User: The target is a GNAT acetyltransferase domain-containing protein from Desulfocapsaceae.

Target sequence: MESSVVIRRANPAEHELLTIISFRSKSYWSYPDNYFQVWQKELTITADYIEQNEVFVCEMKQTAIAYYSLVQLAQDLLYSGARLEAGLWLDHMFVLPEFIGQGVGRLLFRHCKNRLSERGVISLNILADPNALGFYQKMGCEKHGLFPSSIPGRTTPRLTYRPSCDSHY

Starting nanobody, numbered sequentially: QVQLAESGGGLVQPGGSLRLSCSASGGTVIPNIMGWYRQAPGKQRELVASILTFLESITNYADSVKGRFTISRDNVEKRVYLEMNNLKPEDTAVYYCNARRGTTDYWGQGTQVTVSS

Reply: All structures and binding outcomes here are computed predictions, not measurements.

User: Does S57T/G102L compromise binding relative to the starting design?

Reply: Yes, it is predicted to compromise it severely. Originally, S57 in CDR2 makes a backbone hydrogen bond to target E42, and G102 in CDR3 grazes target A74 and Q75. The variant has no reliable pose. Either larger side chain might crowd its surroundings, and the starting design remains the incumbent.

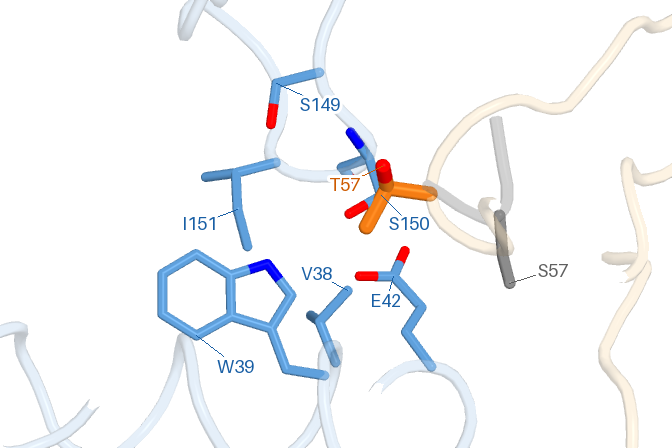
S57T overlaid on the earlier pose near target W39, E42 and S150, with the old side chain gray, the new one orange and target residues blue. Each close-up shows one of several predicted models, with close polar atoms joined by dashes; a bond that most other predictions lack is treated as absent in the text.

User: After N32Q/I58V/T59F, how well does this binder bind?

Reply: Probably better than before, so all three substitutions carry forward. In CDR1, Q32 trades packing on target L73 for a hydrogen bond to the target's Q72 backbone. In CDR2, V58 keeps packing on target Y79 and F147 and swaps P148 for L84, though backbone bonds to Y79 disappear. F59 reaches target S149 and S150, whereas threonine hardly met the target. No single substitution can take the credit.

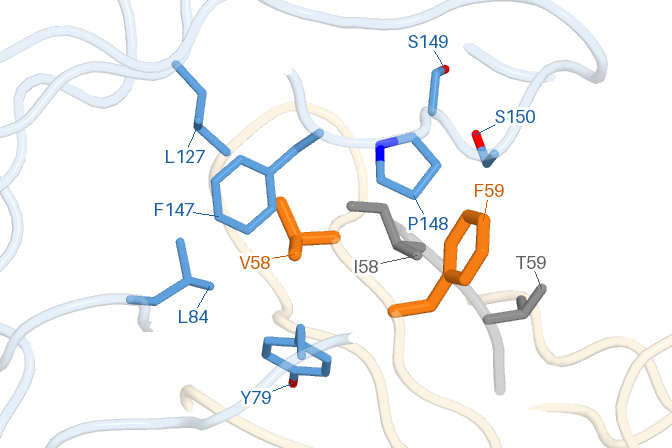
I58V and T59F among target Y79, L84, F147, S149 and S150.

User: Would you be able to tell me whether I30F damages the interface?

Reply: No, binding likely holds. This CDR1 position keeps its packing on target D48 and its backbone bond to Q52, but stops packing on Q52. The ring seems tolerated without adding anything, so the incumbent stays.

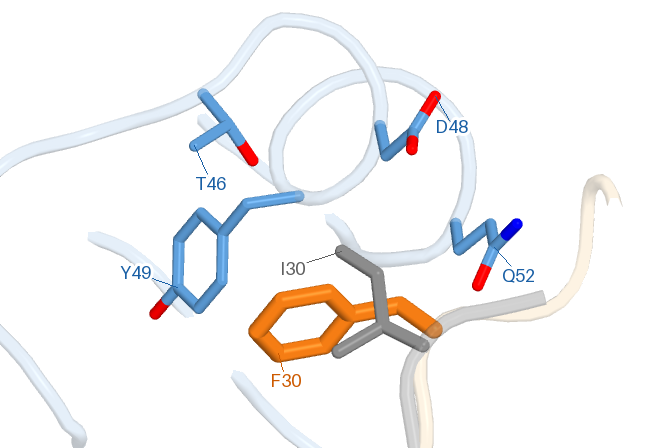
I30F beside target D48, Y49 and Q52.

User: Does the I30F/V58L variant bind more tightly than the incumbent?

Reply: Yes, it is predicted to bind more tightly and becomes the incumbent. L58 retains target Y79 and F147, gives up L84 and adds P148 and S149, while F30 now reaches target Y49. Since I30F alone is neutral, V58L appears to make the difference, at least alongside F30. Leucine may fit this largely hydrophobic patch better than the shorter valine.

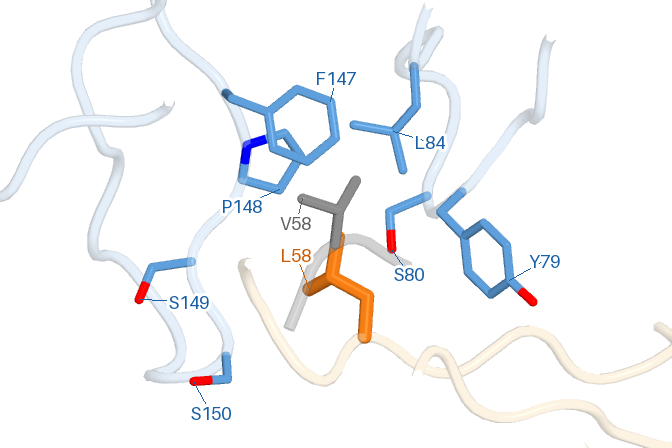
V58L with target Y79, F147, P148 and S149.

User: Suppose I51F/S57D were present. Would this become a poorer binder?

Reply: Yes, a poorer one in the predictions. Either residue at CDR2 position 51 only brushes target Y79. D57 keeps the backbone bond to target E42 but replaces serine's additional hydrogen bond with a nearby negative charge, and binder E56 loses its bond to target S149. Repulsion is a plausible cause, though I51F may contribute.

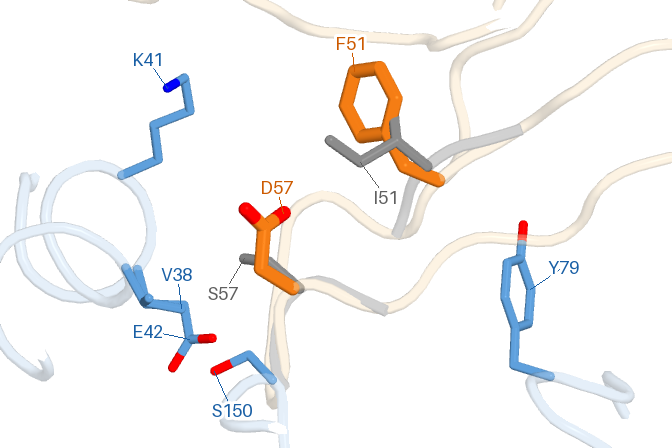
S57D and I51F with target K41, E42 and Y79.

User: Does F54Y compromise binding relative to the incumbent?

Reply: Yes, the predicted loss is large. F54 in CDR2 rests against target V71, whereas the tyrosine variant finds no dependable pose. Only a hydroxyl is added, which suggests that this hydrophobic site lacks room or a bonding partner for it.

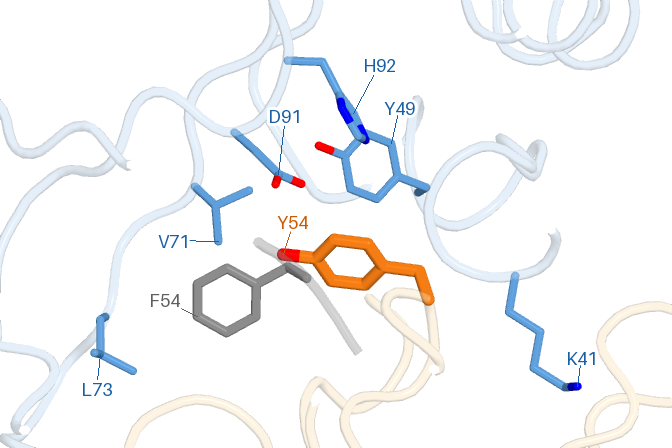
F54Y superimposed on the earlier pose near target V71, L73 and D91.

User: After L52I/L55T/F59K, how well does this binder bind?

Reply: Probably far less well, with no convincing pose left. In the incumbent's CDR2, L52 packs on target Y79 and L84, while L55 lies against L84, W89 and L127 and bonds to D91 through its backbone. F59 by now only skims the target. Reshaping one leucine and making the other small and polar could spoil the hydrophobic fit, but the effects cannot be separated.

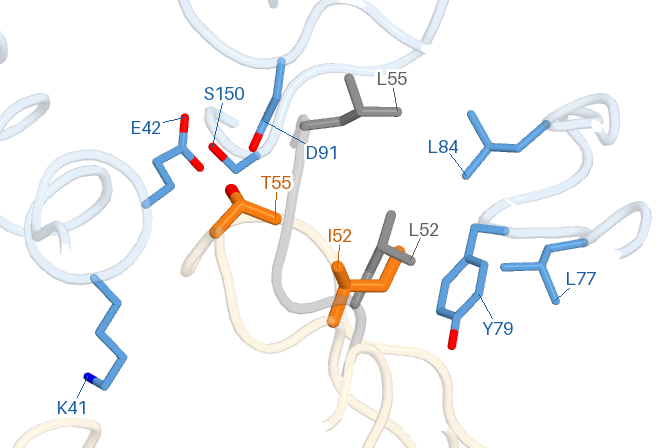
L55T and L52I placed on the earlier pose near target Y79, L84 and D91.

User: Can you tell me whether F54W/E56D/R101Y damages the interface?

Reply: Yes, binding likely suffers greatly, and the modelled pose becomes uncertain. Tryptophan may be too bulky where F54 meets target V71. Aspartate may be too short for E56's hydrogen bonds to target S149 and S150. Tyrosine also removes the arginine with which CDR3 bonds to target Q52 and N53. Any of these could be responsible.

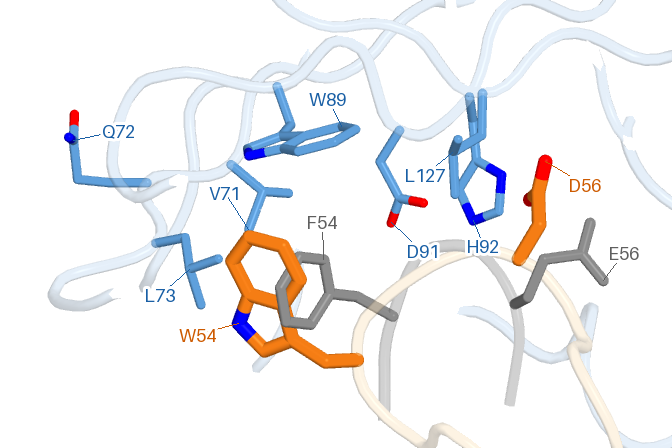
E56D and F54W, with target V71, L73, W89 and D91.

User: Does the S57I/L58F/T103W variant bind more tightly than the incumbent?

Reply: No, predicted binding is much weaker, without a trustworthy pose. Isoleucine cannot supply S57's side-chain bond to target E42, and phenylalanine may overfill L58's site by target Y79 and F147. T103 in CDR3 scarcely contacts target A74 to begin with. All three side chains grow, so crowding is plausible but hard to locate.

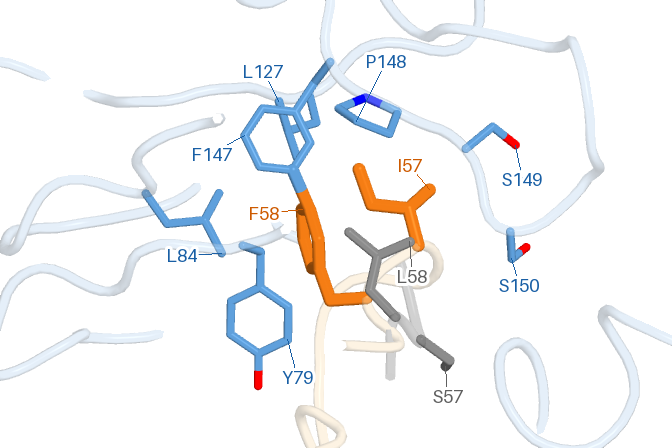
L58F and S57I, with target Y79, F147, P148 and S150.

User: Suppose V29S/G102F were present. Would this become a poorer binder?

Reply: Yes, it is expected to be much poorer. V29 in CDR1 lightly touches target D48 and Q52, and serine retains only the touch on Q52. F102 finds no lasting contact where glycine grazed target A74. More tellingly, binder F30 loses its hold on target D48, Y49 and Q52, so the damage may come indirectly through a displaced CDR1.

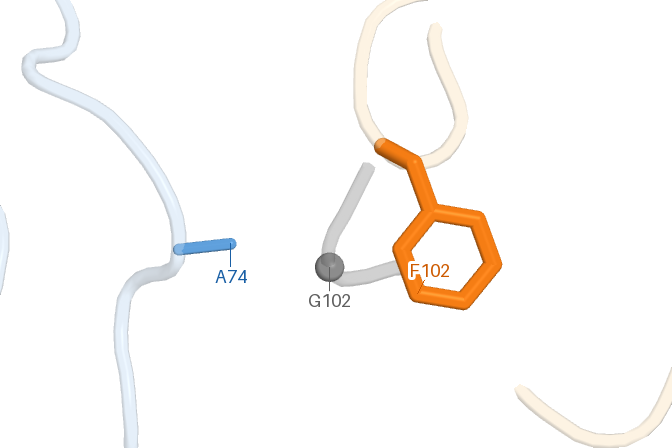
G102F beside target A74.

User: Does S50R/L55F/S57G compromise binding relative to the incumbent?

Reply: Yes, the predictions say it does. In CDR2, R50 gives up serine's hydrogen bond to target Y79 and merely brushes L78. F55 keeps target W89 and L127 but exchanges packing on L84 for D91. G57 retains only the backbone bond to target E42. The missing hydroxyls may matter, although none of these changes is isolated.

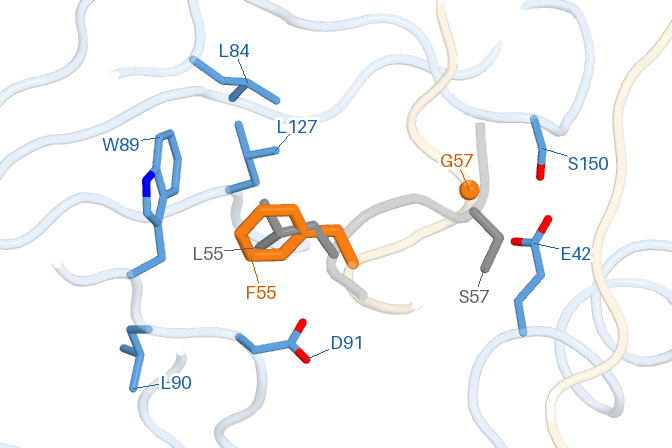
L55F and S57G with target E42, L84, W89, D91 and L127.

User: After R101K, how well does this binder bind?

Reply: Probably less well than before. R101 packs on target Q52 and hydrogen bonds to its backbone and to N53, whereas lysine makes no stable contact. Binder F30 also slips off target D48 and Y49. The charge is unchanged, so arginine's reach and broad hydrogen-bonding group are probably what count.

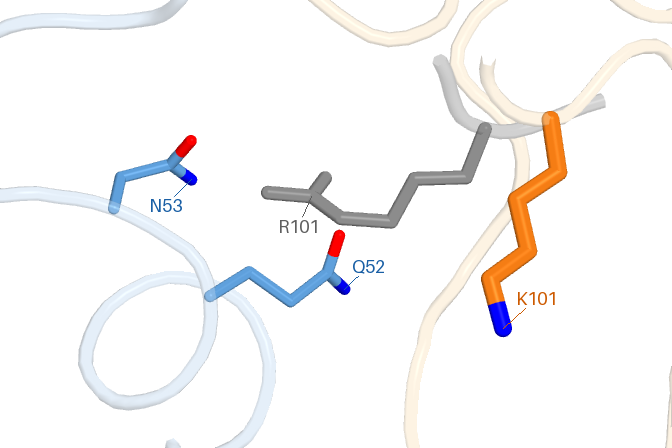
R101K next to target Q52 and N53.

User: Could you tell me whether Q32P/L58I damages the interface?

Reply: Yes, binding likely suffers badly, and no clear pose emerges. Proline cannot donate Q32's hydrogen bond to the target's Q72 backbone and may distort CDR1. Isoleucine alters the packing at target Y79 and F147, but the starting design accommodates I58, making proline the stronger suspect.

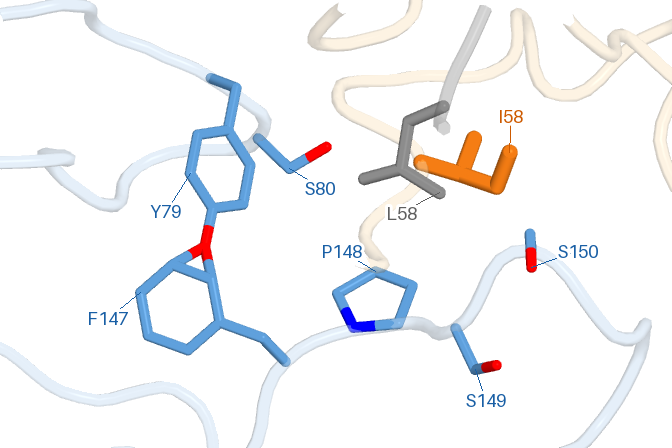
L58I among target Y79, F147, P148 and S149.

User: Does the I33K variant bind more tightly than the incumbent?

Reply: No, it is predicted to bind far more weakly. I33 in CDR1 packs on target L77, while the lysine variant has no well-defined pose. A charge probably fits poorly in this hydrophobic contact.

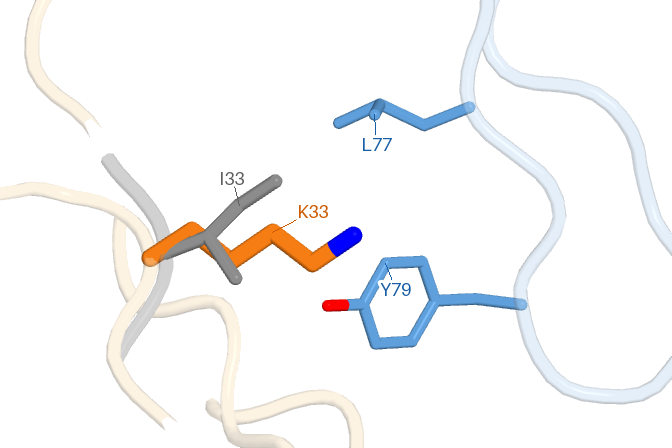
I33K overlaid on the earlier pose beside target L77 and Y79.

User: Suppose S50N/R101L were present. Would this become a poorer binder?

Reply: Yes, a poorer one by prediction. N50 loses serine's bond to target Y79 and only grazes L77, and binder L52 stops packing on Y79. L101, like lysine, fails to keep the contacts with target Q52 and N53. That fits a need for arginine, though S50N may share the cost.

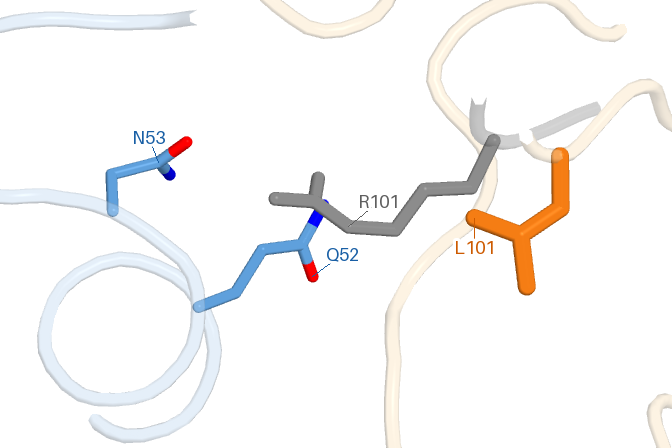
R101L beside target Q52 and N53.

User: Does V29Y compromise binding relative to the incumbent?

Reply: No, it is a predicted improvement and carries forward. Valine hardly touches target D48 and Q52, whereas Y29 makes a backbone hydrogen bond to D48. Binder T28 also gains packing on target E51 and Q52. The ring has no clear contact of its own, so it may help by positioning CDR1.

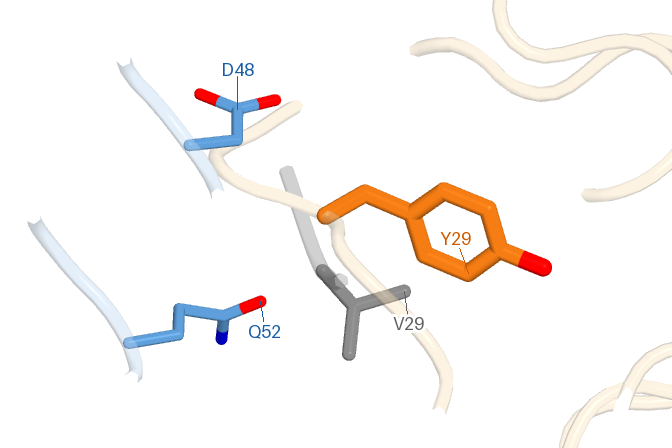
V29Y near target D48 and Q52.

User: Which design is best overall, and what does this target want?

Reply: The best carries V29Y/I30F/N32Q/I58L/T59F and is predicted to bind far better than the start, with a confident interface.

Final sequence: QVQLAESGGGLVQPGGSLRLSCSASGGTYFPQIMGWYRQAPGKQRELVASILTFLESLFNYADSVKGRFTISRDNVEKRVYLEMNNLKPEDTAVYYCNARRGTTDYWGQGTQVTVSS

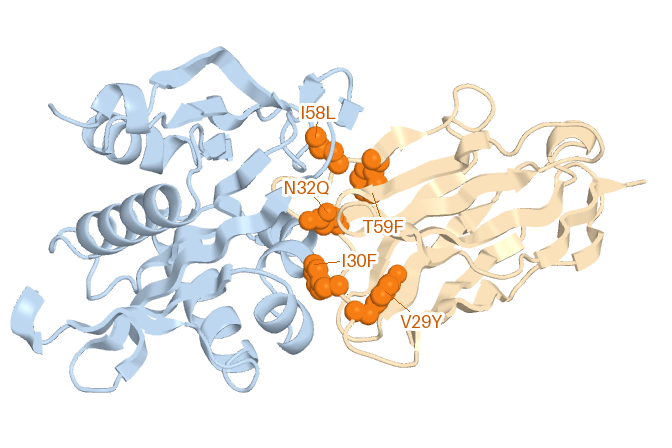
The final complex, with the target pale blue, the binder pale orange and side chains that differ from the start as orange spheres.

The predictions favor well-fitted hydrophobic side chains on the binder: I33 against target L77, L52 against Y79 and L84, F54 against V71 and L73, L55 against W89 and L127, and L58 against Y79, F147 and P148. They also favor keeping the binder's Y29 and F30 along the target helix bearing D48 and Q52, where framework K78 forms a salt bridge to D48.

Around these, the favored designs have specific polar contacts: binder Q32 to the target's Q72 backbone, S50 to Y79, E56 to S149 and S150, S57 to E42, and R101 to Q52 and N53.

The clearest things to avoid are a hydroxyl on the binder's F54 ring, lysine at 33 and lysine in place of R101. Acidic or branched residues at 57, proline at 32 and bulk in place of G102 also look unfavorable, though that evidence comes only from combined substitutions.